# Minibinder replacements against an E2F/DP winged-helix domain

The target is a winged-helix DNA-binding domain from an E2F/DP family protein of Otomorpha, a group of fishes.

Target sequence: THTHTTEPHFAWHYRCDVSLWKLTKRFMELFCMAPDGILDLKEATQKLGTHKRRVYDITNVLFGIDVIQKESANKIKWS

Starting binder, 84 residues: SALDALTDLGGVQVVILEMVHPHLRRKGGLSRAQRKRRLKRVAERIKRMLKRQADAAGSKDARRLAAAQQREIDRQFDALVAAD

The two are predicted to dock like this:
């Protein structure tokens, strides 16, 4: 059963237009509220309504400046 | 374009630094001096990353943009420390 959530007027254009800094702010808010300081990236991707590539763009920066480290598969924590 | 990518990176970095500060305040066991030191370490890493990206782009415009971004990070750091 194919869903037709990709309607022509539809929100995926708005998601594609969300600037990276606004997406980063929403990501960091999720991370700041995460229990025990551990964020599940699959959950974050879903909650942000974005492609996993955009989440990786954010986490690559966070890894590069040593703000996060890997906790386990798909999970990050504060350094 | 390379300038667009650098602009995006700068915006992301400003947000990250802004959000690291409240995390450090909530984290127990850190003195004000220790929070400042950790925040400074992040700010310096951000500036280094901005420089590396501008150098990779190889243009005067990219290096000028990165320098402006680095000054903004310094201003932000000072403001966060003052508010701490």
């Amino acid at each position: 059963t194919h869903t037709h959530t990709t309607e022509p007027h539809f929100a995926w254009h708005y998601r594609c237009d969300v600037s990276l800094w606004k997406l980063t702010k929403r990501f960091m808010e999720l991370f700041c509220m995460a229990p025990d300081g551990i964020l599940d990236l699959k959950e974050a991707t879903q909650k942000l309504g974005t492609h996993k590539r955009r989440v990786y763009d954010i986490t690559n920066v966070l890894f590069g400046i040593d703000v996060i480290q890997k906790e386990s598969a798909n999970k990050i924590k504060w350094s | 374009s390379a300038l667009d990518a650098l602009t995006d990176l700068g915006g992301v970095q400003v947000v990250i630094l802004e959000m690291v500060h409240p995390h450090l305040r909530r984290k127990g066991g850190l003195s004000r001096a220790q929070r400042k030191r950790r925040l400074k370490r992040v700010a310096e890493r951000i500036k280094r990353m901005l420089k590396r990206q501008a150098d990779a782009a190889g243009s005067k415009d990219a290096r000028r943009l990165a320098a402006a971004q680095q000054r903004e990070i310094d201003r932000q750091f000072d403001a966060l420390v003052a508010a701490d």

The target's site is largely helical. One stretch carries Leu20, Trp21, Thr24, Lys25, Met28, Glu29 and Cys32, and another Val61, Leu62, Gly64 and Ile65. Loop residues Ser19, Asp66 and Val67 and strand residue Trp78 complete it. The binder meets this surface with its first two helices.

All structures and changes in binding described here are computed, not measured. Every replacement is in the binder, and each mutant is made from and compared with the running best, initially the starting design.

1. H23Y with I46K is expected to reduce affinity greatly. Beforehand, His23 in helix 1 rests against target Trp78, and Ile46 in helix 2 against target Ile65. The mutant cannot be placed reliably, so its contacts are unknown. Either the larger ring or a charge beside a hydrophobic residue could be responsible.

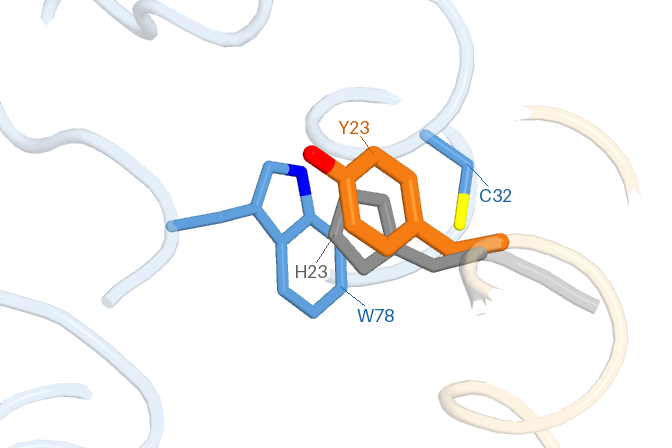
H23Y near target Cys32 and Trp78, with the mutant laid onto the earlier pose (old side chain gray, new orange, target residues blue). The close-ups each come from a single predicted structure, whose polar contacts are dashed; the text follows the consensus of the predictions, so the two can differ.

2. Q13N with R45V underperforms badly in silico. Binder Gln13 only grazes target Val61 and Ile65, whereas Arg45 lies against target Ile65 and forms a salt bridge with Asp66. Valine cannot supply that pairing, but with two replacements and no trustworthy pose, the cause stays open.

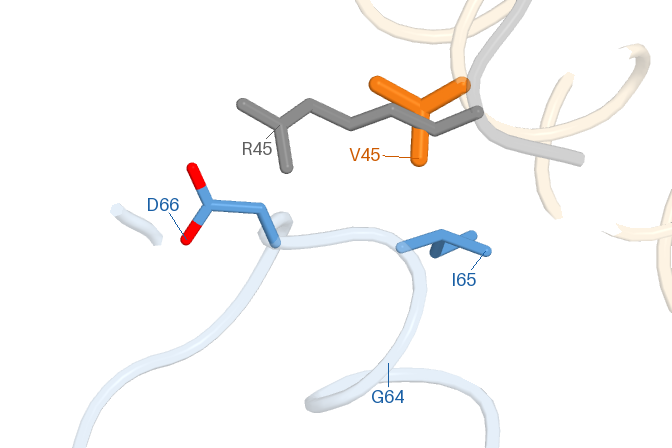
R45V beside target Gly64, Ile65 and Asp66.

3. M19R is expected to leave affinity about unchanged. Methionine at this helix 1 position touches target Met28 and Glu29; arginine keeps Met28 and trades Glu29 for Cys32. Its long aliphatic stem may stand in for methionine. The running best stays.

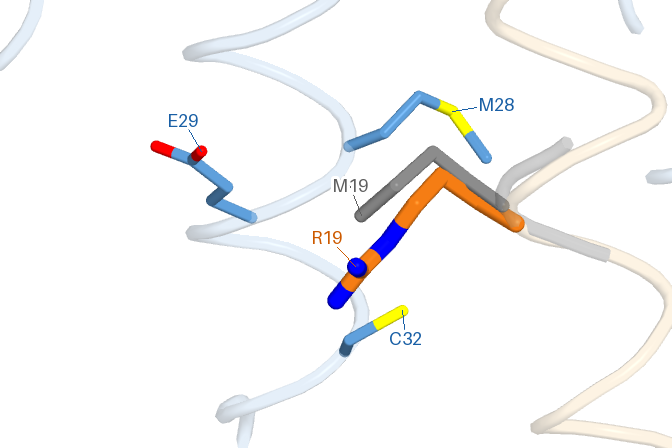
M19R among target Met28, Glu29 and Cys32.

4. The V12N mutant is expected to be a much weaker binder. Valine, in helix 1, sits among target Leu20, Thr24 and Val61. Asparagine touches Trp21 and hydrogen-bonds to Thr24 but leaves Leu20 and Val61. The bond probably cannot repay placing a polar amide in hydrophobic surroundings.

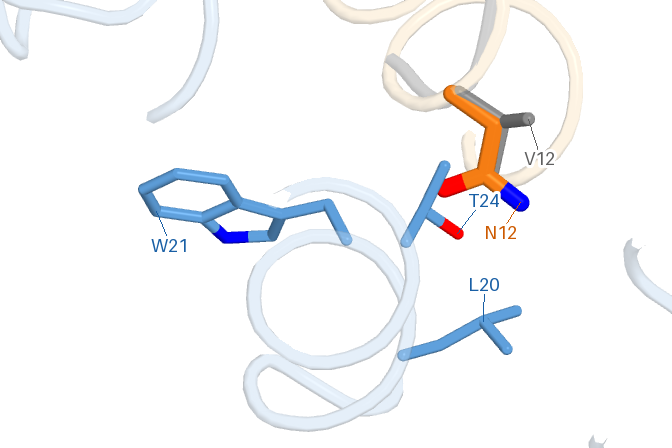
V12N near target Leu20, Trp21 and Thr24, with the old binder laid onto the new pose.

5. H23V alone underperforms by a wide margin in silico. Valine still touches target Trp78, and binder Lys27 gains a hydrogen bond to the backbone of target Ser79. These contacts do not explain the loss, though histidine's flat, polar ring may fit here in a way valine cannot.

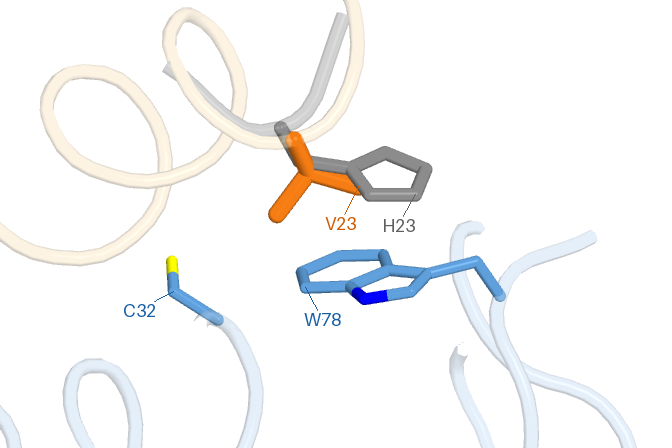
H23V near target Cys32 and Trp78, with the old binder laid onto the new pose.

6. Together, V12A and R45Y are expected to reduce affinity. Alanine keeps target Leu20 and Thr24 and adds Trp21, but loses Val61; tyrosine lies against target Gly64 and Ile65, without the Asp66 salt bridge. The binder shifts, gaining backbone hydrogen bonds through its Asp8 while its Leu9, Ile16 and Val42 lose hydrophobic contacts. That lost packing may outweigh the new bonds.

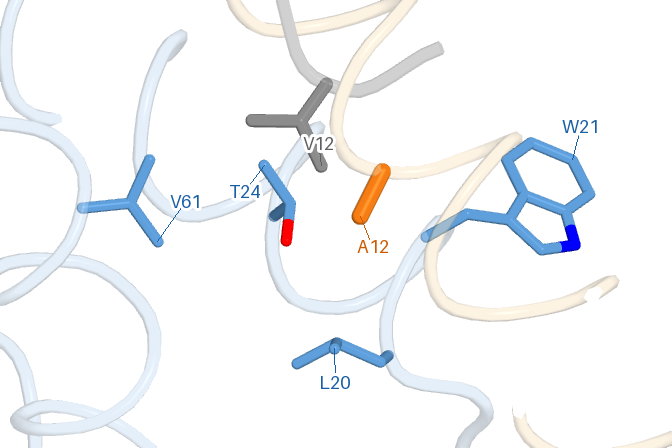
V12A among target Leu20, Trp21, Thr24 and Val61.

7. M19F with H23R is expected to give a weaker binder. Phenylalanine keeps methionine's contacts with target Met28 and Glu29 and adds Lys25 and Cys32, while arginine stays against target Trp78. No partner is lost, so the contacts leave the decline unexplained, though the preceding histidine replacements cast suspicion on H23R.

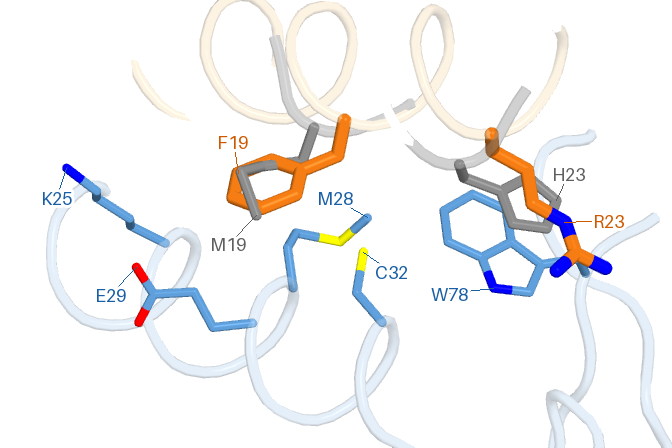
M19F and H23R with target Lys25, Met28, Glu29, Cys32 and Trp78.

8. D8E is expected to enhance affinity. Aspartate, in helix 1, simply touches target Leu20; glutamate also hydrogen-bonds to its backbone, plausibly thanks to the extra methylene's reach. Elsewhere, binder Ile16 meets target Thr24 and binder Arg26 meets target Cys32. This mutant becomes the running best.

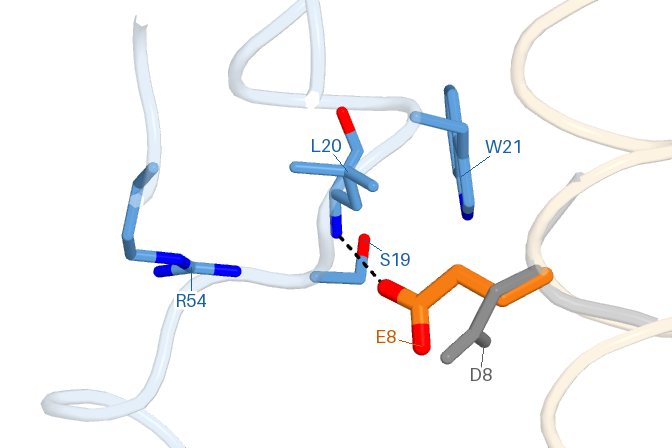
D8E near target Ser19, Leu20, Trp21 and Arg54.

9. H23R with Q69L is expected to reduce affinity sharply. Arginine again touches target Trp78, and binder Arg26 loses target Cys32. In helix 3, leucine just brushes target Trp12, where glutamine has no lasting contact. Neither replacement is isolated, but losing His23 once more accompanies a decline.

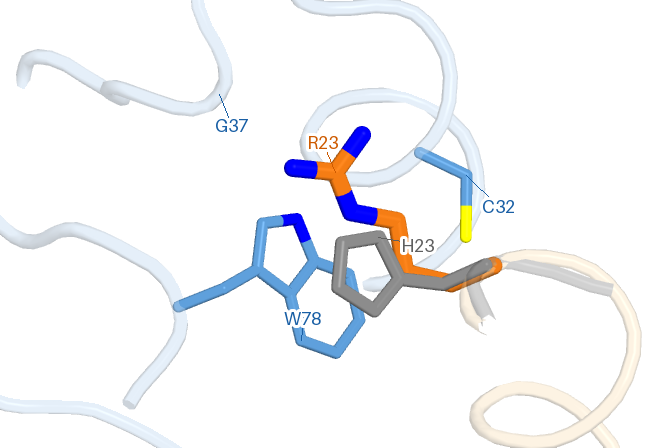
H23R near target Cys32, Gly37 and Trp78, with the old binder laid onto the new pose.

10. M19F with I46Q outperforms the running best in silico. Phenylalanine again spreads across target Lys25, Met28, Glu29 and Cys32, and glutamine keeps isoleucine's contact with target Ile65; binder Arg26 leaves Cys32. The ring's broader coverage is a plausible cause, although credit cannot be divided. Both replacements are carried forward.

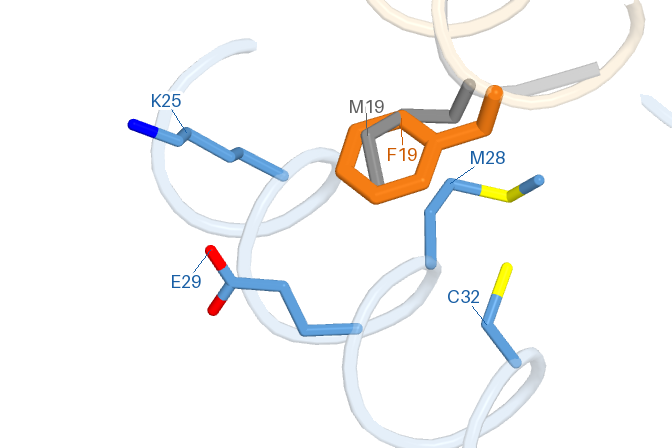
M19F against target Lys25, Met28, Glu29 and Cys32.

11. I16A makes little difference to predicted affinity. Isoleucine, in helix 1, nestles against target Leu62 and Ile65, which alanine scarcely reaches. Binder Val42 gains contact with Ile65 and may compensate. The running best keeps Ile16.

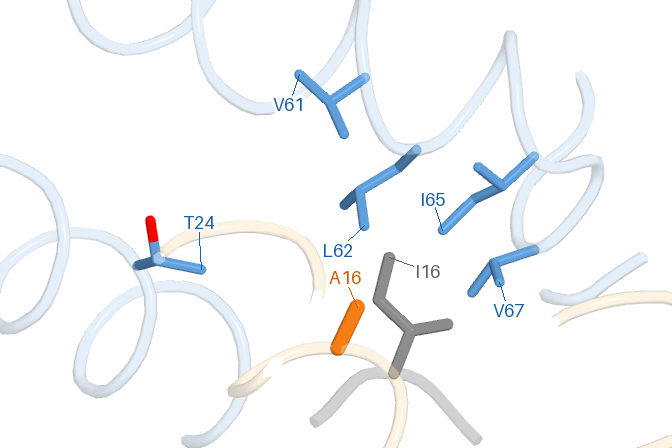
I16A near target Thr24, Val61, Leu62, Ile65 and Val67.

12. The mutant carrying G11K and Q13L is expected to be a stronger binder. Both helix 1 positions go from glancing to solid contact, lysine with target Trp21 and leucine with target Ile65. The pose shifts, and binder Glu8 adds a hydrogen bond to the Trp21 backbone. Lysine's stem and leucine probably both offer useful nonpolar surface, though neither is tested alone. This is the new running best.

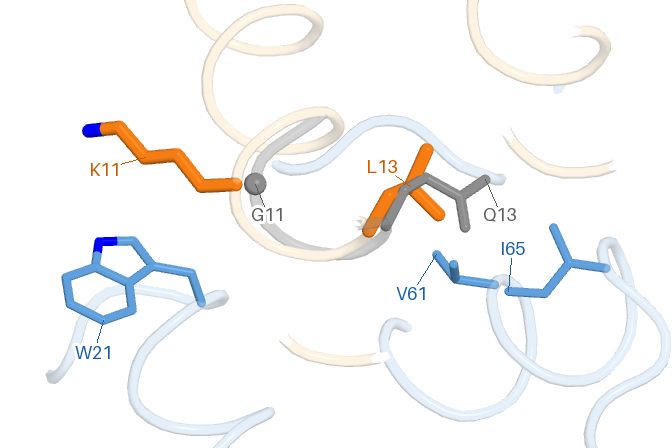
G11K and Q13L with target Trp21, Val61 and Ile65.

13. E8D with R45Y performs about level with the running best in silico. Aspartate loses glutamate's backbone bonds to target Leu20 and Trp21 and has no persistent contact. Tyrosine touches target Ile65 and Asp66 without a salt bridge. These polar interactions may be dispensable by now, or the replacements may offset each other. Neither is kept.

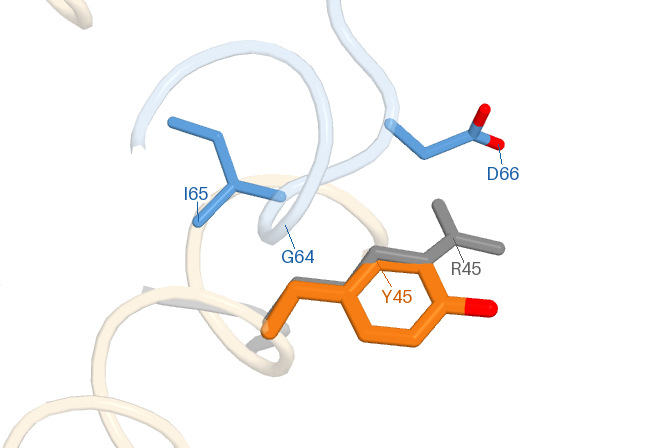
R45Y beside target Gly64, Ile65 and Asp66.

14. Q53Y is expected to have essentially no effect on affinity. Neither glutamine nor tyrosine at this helix 2 position holds a contact with the target, which probably explains the indifference. Gln53 stays.

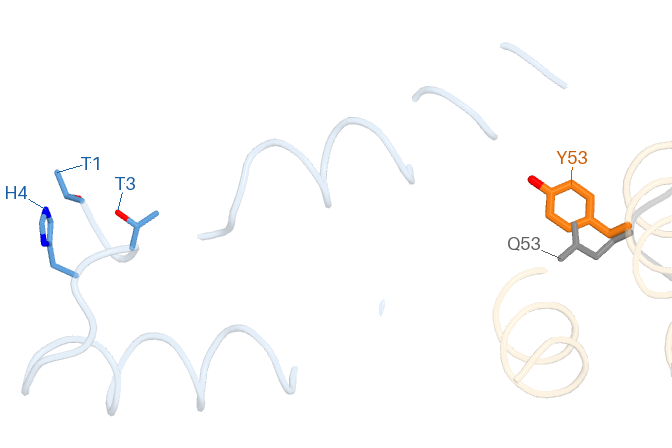
Q53Y with target Thr1, Thr3 and His4.

15. With E8M, predicted affinity holds roughly steady. Methionine gives up the backbone hydrogen bonds to target Leu20 and Trp21 but lies against both residues, so nonpolar contact may substitute for them. Glu8 is retained.

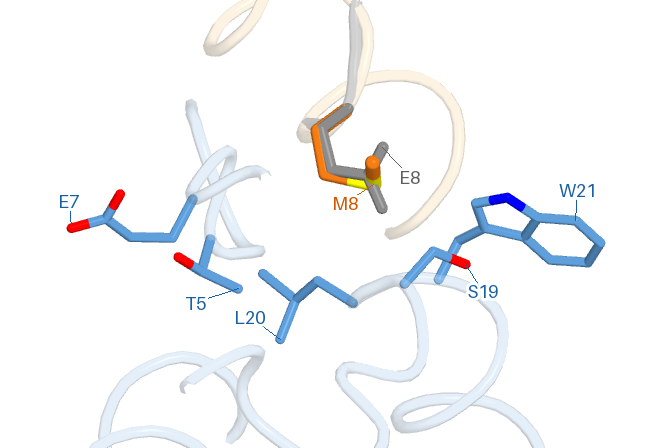
E8M near target Thr5, Glu7, Ser19, Leu20 and Trp21.

16. E8R with L13T underperforms in silico. Arginine touches target Leu20 without the backbone bonds, and threonine loses target Ile65, only skimming Val61. The binder shifts: its Val12 moves from target Trp21 and Thr24 toward Ile58 and Val61, and its Leu9 leaves Val61. Arginine cannot accept hydrogen bonds as glutamate does and threonine offers less nonpolar surface, so either may contribute.

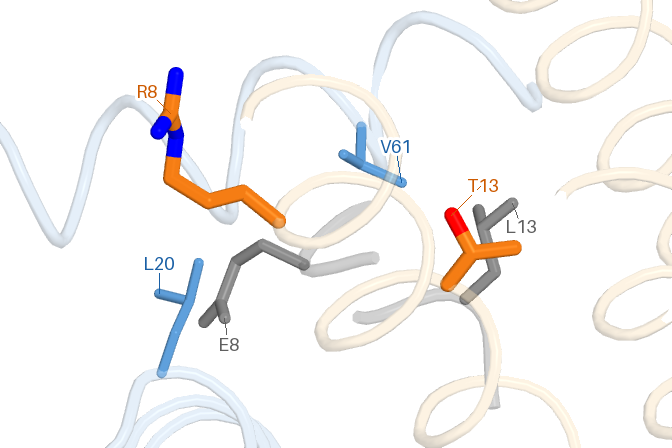
E8R and L13T near target Leu20 and Val61, with the old binder laid onto the new pose.

17. The Q53F mutant is expected to bind about as well as the running best. Unlike glutamine, phenylalanine reaches target Phe10, while binder Val15 loses target Trp21. The peripheral aromatic contact appears to bring no net gain, and the replacement is dropped.

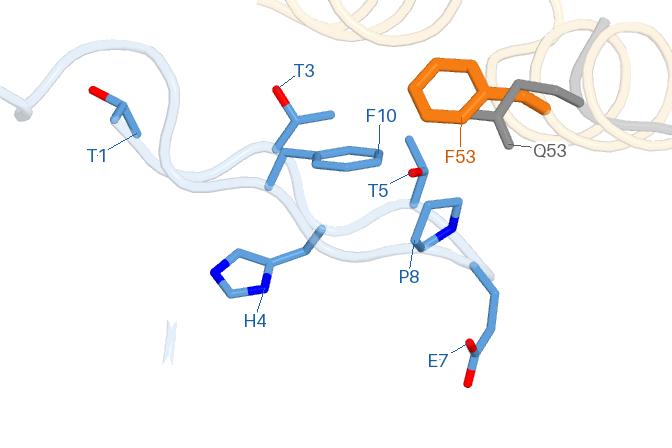
Q53F with target Thr1, Thr3, His4, Thr5, Glu7, Pro8 and Phe10.

18. K11G with F19P is expected to reduce affinity. Glycine hardly reaches target Trp21, and proline keeps only target Met28 of phenylalanine's partners. The pose shifts, binder Glu8 loses its backbone bonds, and binder Val12 trades target Trp21 for Val61. Besides offering less surface, both new residues tend to destabilize helices, which may add to the loss.

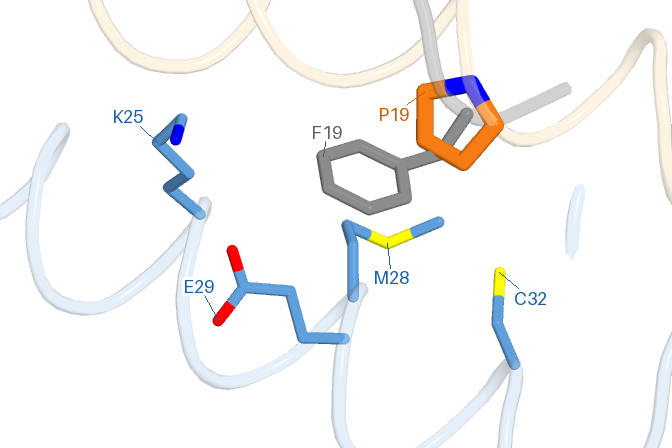
F19P near target Lys25, Met28, Glu29 and Cys32.

The overall best is mutant 12, carrying D8E, G11K, Q13L, M19F and I46Q. It is expected to be a much stronger binder than the starting design, and its interface is modelled with confidence.

Final binder: SALDALTELGKVLVVILEFVHPHLRRKGGLSRAQRKRRLKRVAERQKRMLKRQADAAGSKDARRLAAAQQREIDRQFDALVAAD

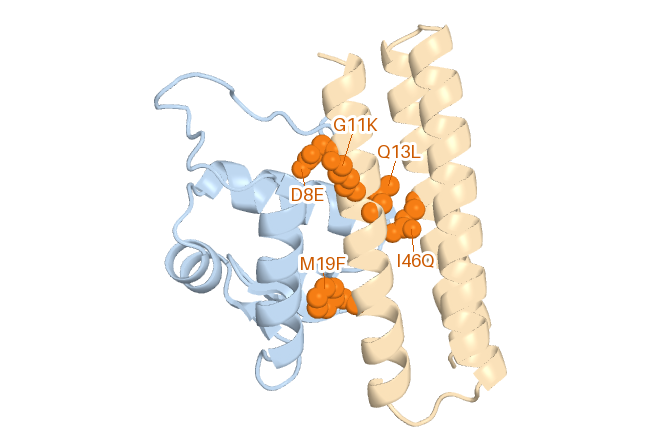
The final complex, with the target pale blue, the binder pale orange and side chains that differ from the start as orange spheres.

The predictions favor a largely nonpolar helix 1 face on this target. They support valine at binder position 12 against target Leu20, Trp21 and Thr24, and a large side chain at 19, with phenylalanine covering target Lys25, Met28, Glu29 and Cys32. Binder Lys11 against target Trp21 and Leu13 against target Ile65 are favored as a pair. His23 is best kept against target Trp78, since every mutant lacking it underperforms. At binder position 8, glutamate reaches the target backbone, and methionine does about as well.

Binder Leu9, Val15, Val20, Val42 and Met49 add hydrophobic contacts but are never varied. Beside target Ile65, binder position 46 accepts glutamine and position 16 tolerates alanine. Binder Arg45 pairs with target Asp66, though the salt bridge appears not to be essential, and aromatics at binder position 53 bring no predicted gain. The predictions argue against asparagine at binder position 12 and, less conclusively because they come in pairs, against lysine at 46, valine at 45, arginine at 8, short polar residues at 13, and proline or glycine in the contact face of helix 1.